# A minibinder against the ATP synthase delta subunit

The surface covered by this binder was a mostly helical face of the F0F1 ATP synthase subunit delta from Zoogloeaceae, where nonpolar side chains lay among charged and polar ones. The binder, 88 residues long, met it chiefly through helices 1 and 2. All structures and outcomes described here were computed, and none was measured in an experiment.

Target sequence: MAENVTIARPYADAAFELARGAGALGPWSEALDRLAALAADSTMRACISDPKLTAGQLVQLVLDVAGTLSAEQQNFVRVLVDNERLQVLPEIRDLFVALKNEHEGVLEAEIASAFPSTMQR

Starting binder sequence: SPSKFSNFIYKIAFRILLRQVHKLDPAQLLQMLKNVVKKYKKVKLTEEEAEAVEKILEDAEEREKKGELDPEEIKQVIQEVAEIFENN

Backbone model:
């Protein structure tokens, strides 16, 4: 568990920076919700560890089932498959959501400091 | 080999989607189901079967827009679509 979070952190950081740079934190959060649910599924986990599936076939399976993904999100999936890290998608999603919540909380604090009567602390 | 993979992957896709009922909201599941159909309908279905599947998806989409697509209904939609694919 702690090792999986450590492995997941650079991927979550990279996904967050891509999403923030594109103004796409919402769409990335939704895509990661789907991807994490798939990675946790027992049938998908069996496919991930199946030696008869090539990396390309595994990418194709994930992209076919995950719904609409942007080109950057599709490339993110390919990177995870190439590095054998699909299994940490649940941790990646959790870390991403934490980064998104922190980012949105900073924005809320900045608005409150500019308009003191708008928020109760 | 490609045709073996195609037969393998869409059947697994439907199984995975059914397991996500109650874990993902129906709108996300519908989006995922439509993607599977888009990729496999011309390979696996006759033109009549593809039209039938598209009508099922279109009806589900209208129910989703009205807030009338709950987990049991999306499950039935996935099962109905999967059955059409399996009858080939």
């Amino acid at each position: 568990m702690a090792e999986n979070v450590t492995i997941a952190r650079p991927y979550a950081d990279a996904a967050f920076e891509l999403a923030r740079g594109a103004g796409a934190l919402g769409p990335w959060s939704e895509a990661l919700d789907r991807l994490a649910a798939l990675a946790a599924d027992s049938t998908m986990r069996a496919c991930i560890s199946d030696p008869k599936l090539t990396a390309g076939q595994l990418v194709q399976l994930v992209l076919d089932v995950a719904g609409t993904l942007s080109a950057e999100q599709q490339n993110f999936v390919r990177v995870l498959v190439d590095n054998e890290r699909l299994q940490v998608l649940p941790e990646i999603r959790d870390l991403f959501v934490a980064l998104k919540n922190e980012h949105e909380g900073v924005l809320e604090a900045e608005i409150a400091s500019a308009f003191p009567s708008t928020m109760q602390r | 080999s490609p045709s073996k993979f195609s037969n393998f992957i869409y059947k697994i896709a439907f199984r995975i989607l059914l397991r996500q009922v109650h874990k993902l909201d129906p709108a996300q599941l519908l989006q995922m189901l439509k993607n599977v159909v888009k990729k496999y309908k011309k390979v696996k279905l006759t033109e009549e079967e593809a039209e039938a599947v598209e009508k099922i998806l279109e009806d589900a989409e209208e129910r989703e827009k009205k807030g009338e697509l709950d987990p049991e209904e999306i499950k039935q939609v996935i099962q109905e679509v999967a059955e059409i694919f399996e009858n080939n």

Each design was made from the best sequence so far, called the parent sequence, and compared with it. Changes always refer to binder residues.

## The ends of helix 1 and the start of helix 2

Design 1 carried F5->L/R15->F/Q28->L. In helix 1, F5 had rested against the target's L53 and Q57 and R15 had grazed its T43, while Q28 in helix 2 had leaned on its R34. The variant was predicted to be a far worse binder than the parent sequence. No reliable bound structure emerged, so the loss could not be traced to any one change.

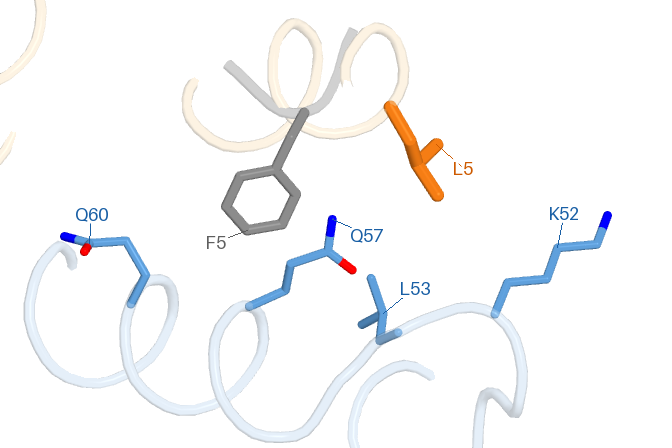
F5->L, overlaid on the parent's pose near the target's L53, Q57 and Q60, with the old side chain gray, the new one orange and target residues blue. These views use one predicted model apiece and draw its polar contacts as dashes; only those that persist from model to model count as bonds in the text.

Design 2, F5->N/R15->T, replaced the same ring and the same arginine beside the target's T43. Its modelled grip loosened. N5 only brushed the target's Q57, and T15 stayed marginal. A small polar amide probably covered this patch poorly, although the two changes were not separated.

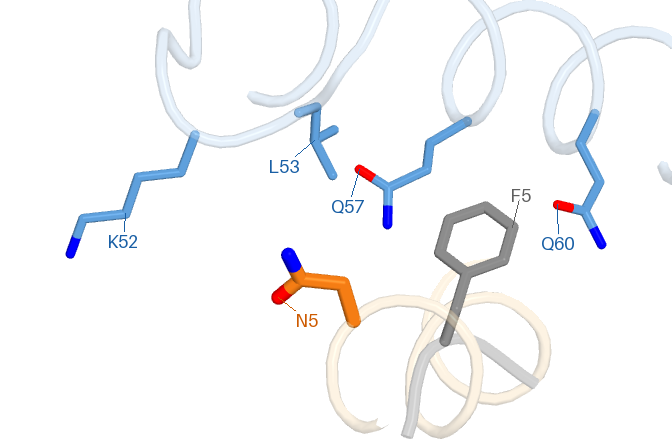
F5->N beside the target's K52, L53, Q57 and Q60.

Design 3 combined F5->Y/R19->Y/Q28->R. Besides F5 and Q28, it replaced R19 in helix 1, which had formed a salt bridge with the target's D41 and hydrogen bonds with its S42 and T43. Predicted binding was greatly diminished. The complex could not be modelled with confidence, and the starting sequence remained the parent.

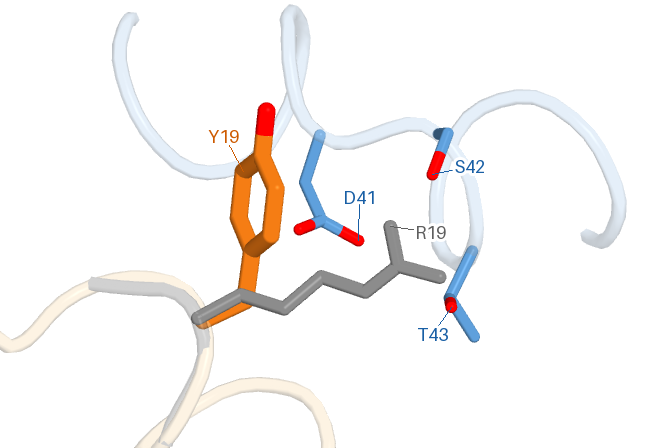
R19->Y, overlaid on the parent's pose near the target's D41, S42 and T43.

## The nonpolar center and its polar rim

Design 4 made the single change M32->N in helix 2, where methionine had lain among the target's R34, L38, V65 and A66. The substitution sharply reduced predicted affinity and left no dependable pose. Asparagine is shorter and more polar, so it presumably could not fill this largely nonpolar site or satisfy its amide there.

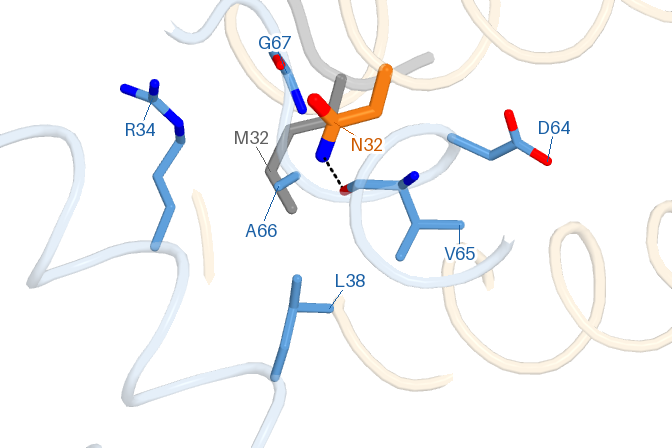
M32->N among the target's R34, L38, V65 and A66.

Design 5, R19->E, reversed the charge of the residue that had bridged to the target's D41 and bonded to its S42 and T43. Computed binding was better than that of the parent sequence, and the change was kept. E19 hydrogen-bonded to the target's T43 and lay against D41 despite their like charges. These contacts did not explain the gain, but the salt bridge was evidently dispensable.

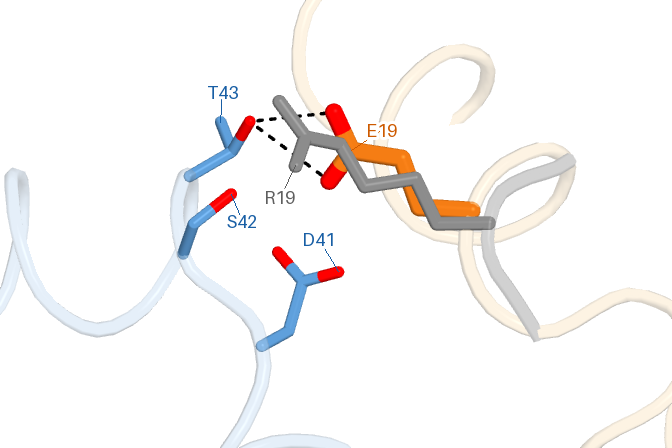
R19->E beside the target's D41, S42 and T43.

Design 6 introduced I12->V/Y40->K. I12 in helix 1 had touched the target's L61, and Y40 in helix 2 had hydrogen-bonded to its Q60 and D64. The changes left the predicted hold about as it was and were not adopted. V12 still reached L61, whereas K40 found no stable partner, suggesting that the tyrosine's bonds contributed little.

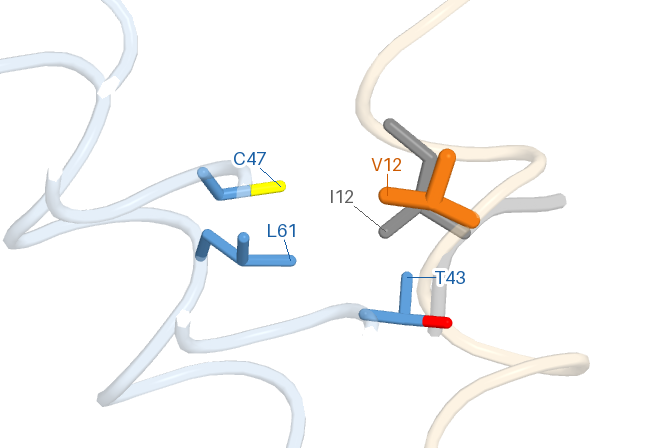
I12->V near the target's T43, C47 and L61.

Design 7 carried E19->D/N35->Q. E19 had bonded to the target's T43, while N35 in helix 2 had touched its G67 and bonded to the backbone of its L63 and D64. The variant was expected to be a worse binder than the parent sequence. D19 preserved the glutamate's contacts, but Q35 kept only the one with G67. The longer amide may have fitted poorly so near the target's backbone, though the shorter acid could also have contributed.

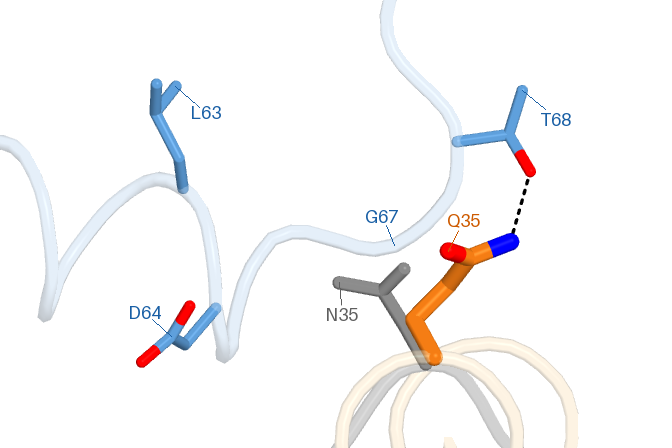
N35->Q beside the target's L63, D64, G67 and T68.

## The edges of the interface

Design 8, F5->M/R15->Q, replaced the ring against the target's L53 and Q57 and an arginine that, in this parent, bonded to its T43. The modelled grip stayed much the same, and the parent sequence was retained. M5 kept contact with Q57, Q15 skimmed T43, and the binder's I9 also reached Q57. A long, flexible nonpolar side chain apparently could stand in for the ring.

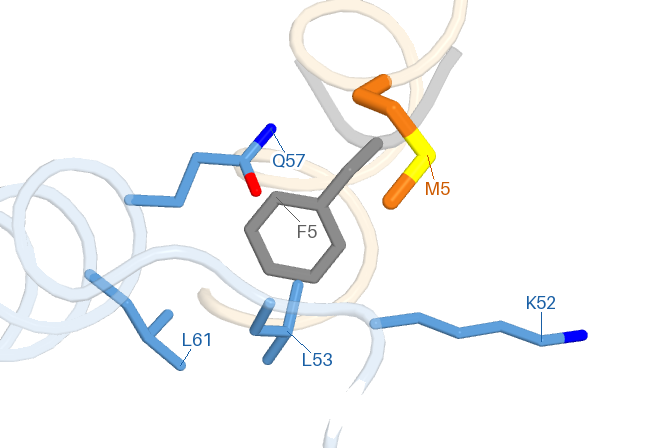
F5->M near the target's K52, L53, Q57 and L61.

Design 9 made the change K39->M in helix 2, where lysine had lain along the target's D64 and formed a salt bridge with it. Predicted binding was essentially preserved, and the change was not carried forward. M39 still rested on D64 without a charge. Exposed salt bridges often yield little because water solvates the separated partners well, which may have applied here.

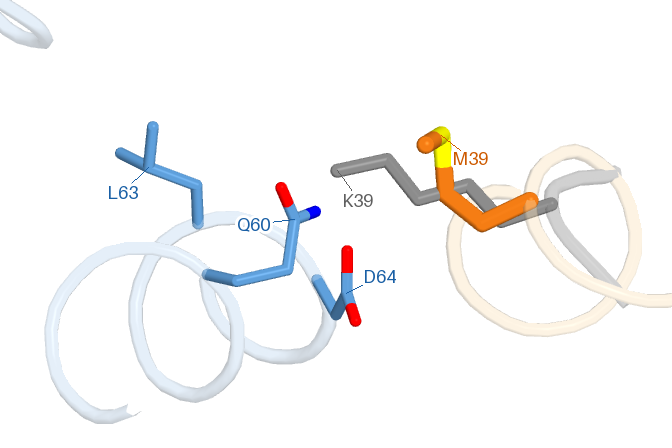
K39->M beside the target's Q60, L63 and D64.

Design 10, Q28->N/Q31->D, shortened two side chains in helix 2 that had touched the target's R34 and G67, respectively. The substitutions enhanced predicted affinity, and both entered the parent sequence. N28 stayed against R34, while D31 hydrogen-bonded to the target's T68, including its backbone. Anchoring this target loop was a plausible source of the gain, although neither change was tested alone.

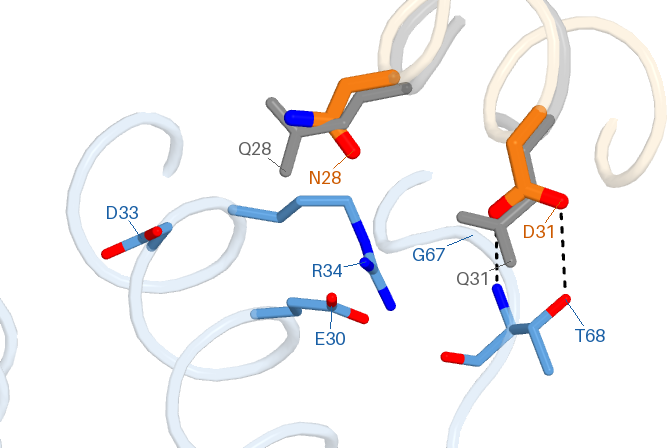
Q31->D and Q28->N with the target's E30, D33, R34, G67 and T68.

## The central faces of both helices

Design 11 combined I12->M/R15->K. I12 had contacted the target's L61, and R15 had made only glancing contact with its T43. Computed binding was better than that of the parent sequence, so both changes were retained. M12 reached the target's C47, while K15 remained peripheral. Nearby, the binder's F8 met the target's L53, and F5 shifted from L53 to Q60. The unbranched methionine may have allowed helix 1 to settle more favorably, but its effect was not isolated.

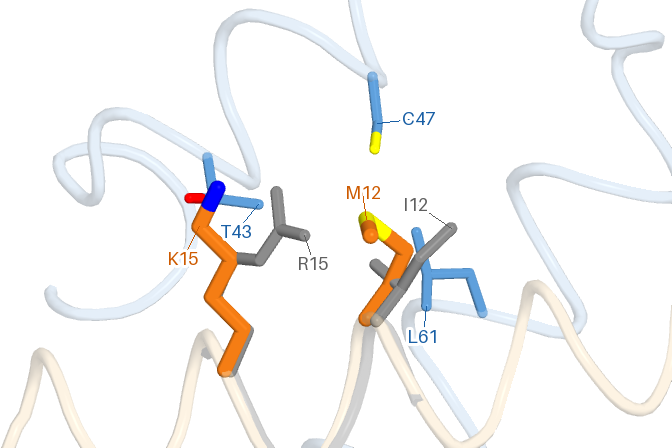
I12->M and R15->K near the target's T43, C47 and L61.

Design 12 carried E19->Y/M32->W. E19 had lain against the target's D41 and bonded to T43, and M32 had sat among its R34, L38, V65 and G67. The changes left the predicted hold far looser and were discarded. Y19 lost the bond to T43. W32 bonded to the backbone of the target's V65 but no longer touched L38, and the binder's F5 and F8 lost their contacts with the target's Q57, Q60 and L53. One or both bulky rings may have displaced the binder.

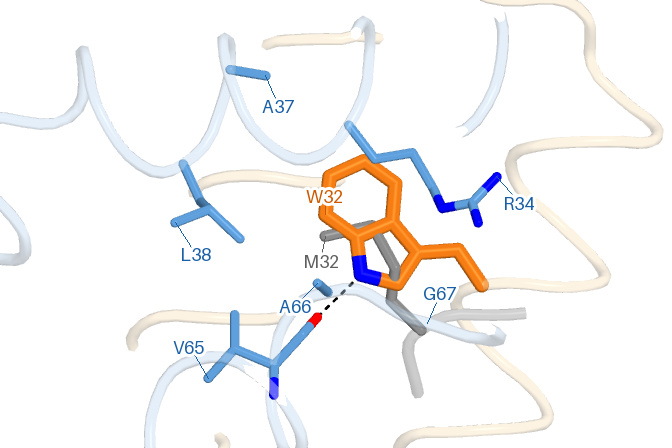
M32->W among the target's R34, L38, V65, A66 and G67.

Design 13 introduced Q20->M/D31->N/N35->A. Q20 in helix 1 had touched the target's A37 and bonded to its D41. D31 had bonded to the target's T68, and N35 to the backbone of its L63 and D64. The variant was predicted to be a better binder and became the parent sequence. M20 stayed on A37, N31 kept the bonds to T68, and A35 lay against the target's G67, while the binder's A13 gained contact with the target's V65. Nonpolar packing and the helix-forming tendency of methionine and alanine may together have outweighed the lost hydrogen bonds.

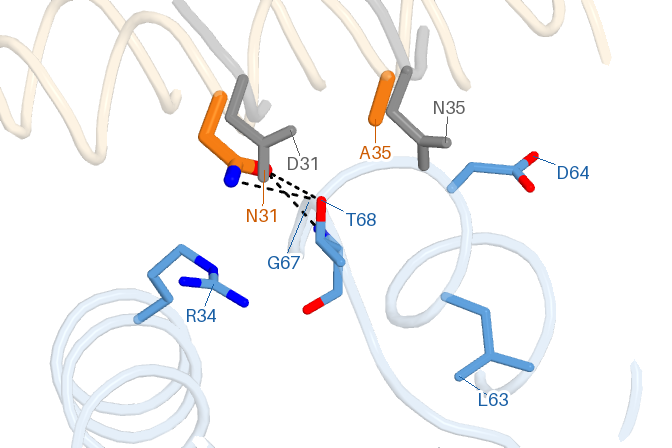
D31->N and N35->A with the target's R34, L63, D64, G67 and T68.

## Along the length of helix 1

Design 14, F5->Y, added a hydroxyl to the ring that had rested on the target's Q57 and Q60. The modelled grip loosened greatly. Y5 hydrogen-bonded to Q57 but lost Q60, and the binder's A13 left the target's V65. Accommodating the hydroxyl probably disturbed the seating of helix 1, and the same change might have contributed to the loss in design 3.

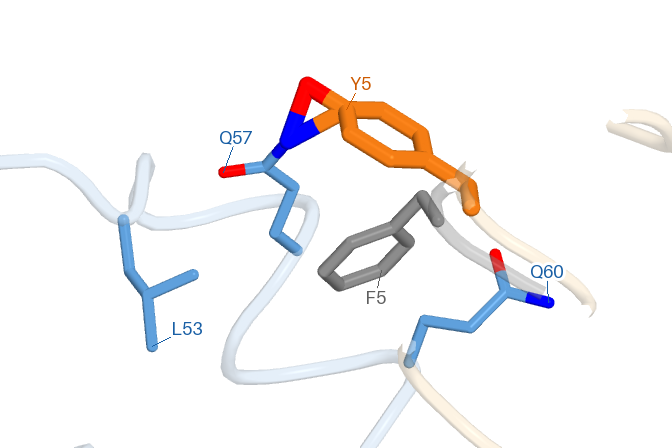
F5->Y beside the target's L53, Q57 and Q60.

Design 15 carried F8->S/A13->K. F8 had lightly touched the target's C47 and L53, and A13 had sat against its V65. Predicted binding was diminished. S8 made no lasting contact, while K13 lay across the target's L61 and V65 and formed a salt bridge with its D64. The binder's F5 lost the target's Q57 and Q60, so the long lysine may have wedged the helix outward, though removing the ring could also have mattered.

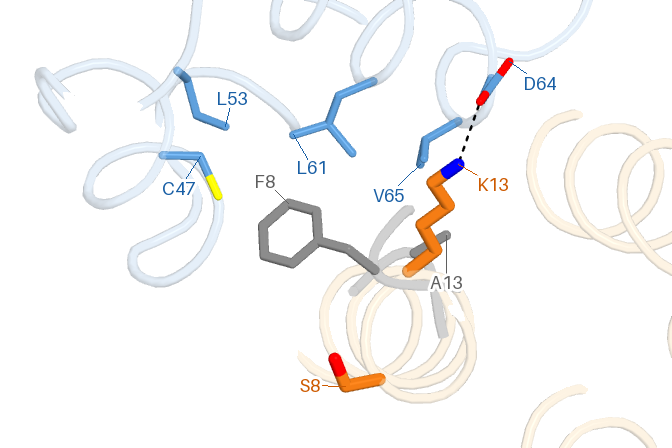
A13->K and F8->S with the target's C47, L53, L61, D64 and V65.

Design 16, E19->Q/A35->G, replaced the acid beside the target's D41 and T43 and the methyl group against its G67. The substitutions were roughly neutral for predicted affinity and were not kept. Q19 hydrogen-bonded to both D41 and T43, whereas G35 merely grazed the target's D64. Either both changes mattered little, or relief of charge repulsion offset the cost of a helical glycine.

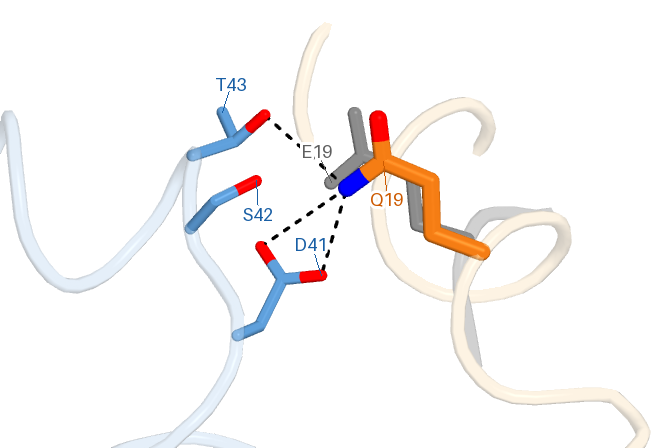
E19->Q beside the target's D41, S42 and T43.

Design 17 made the change K15->W, where lysine had scarcely reached the target's T43. Computed binding was worse than that of the parent sequence. W15 both lay against T43 and hydrogen-bonded to it, so the contacts did not account for the decline. A large aromatic group may simply have suited this peripheral position poorly.

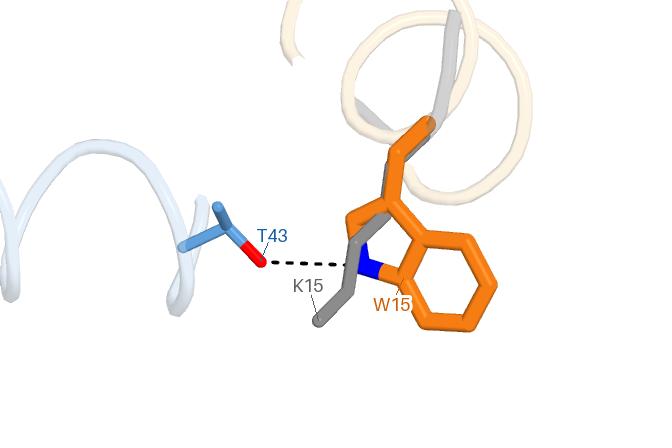
K15->W beside the target's T43.

## What the target asks of a binder

Design 13 was the best overall, with a confidently modelled interface and far better predicted binding than the starting sequence. Relative to the start, it carried I12->M/R15->K/R19->E/Q20->M/Q28->N/Q31->N/N35->A.

Final binder sequence: SPSKFSNFIYKMAFKILLEMVHKLDPANLLNMLKAVVKKYKKVKLTEEEAEAVEKILEDAEEREKKGELDPEEIKQVIQEVAEIFENN

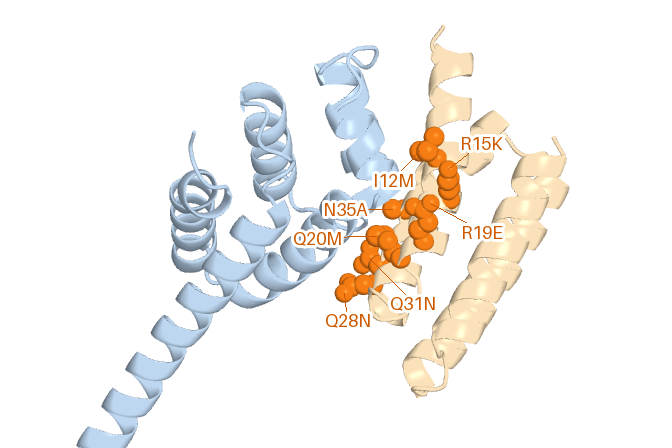
The final complex, with the target pale blue, the binder pale orange and side chains that differ from the start as orange spheres.

The predictions favored a nonpolar core. Single changes gave the clearest evidence for the binder's M32, against the target's R34, V65 and A66, and for F5, against its Q57 and Q60, although methionine appeared tolerable at position 5. Binder residues I9, I16 and L24 also lined the interface but were never varied. Methionine at 12 and 20 and alanine at 35 arrived in combinations, and the small A13 sat close to the target's V65.

At the rim, the predictions favored glutamate over arginine at binder position 19, with glutamine a possible alternative for bonding to the target's T43. They also favored short polar side chains at 28 and 31, facing the target's R34 and T68. The binder's K39 and Y40 seemed replaceable.

The changes to avoid, by these predictions, were tyrosine at 5, tryptophan at 15 and asparagine at 32. Leucine or asparagine at 5, lysine at 13, tyrosine at 19 and tryptophan at 32 were suspect only as parts of combinations. Throughout, an added hydrogen bond or salt bridge was a poor guide to predicted affinity, and side chains that preserved the close fit of both helices generally fared better.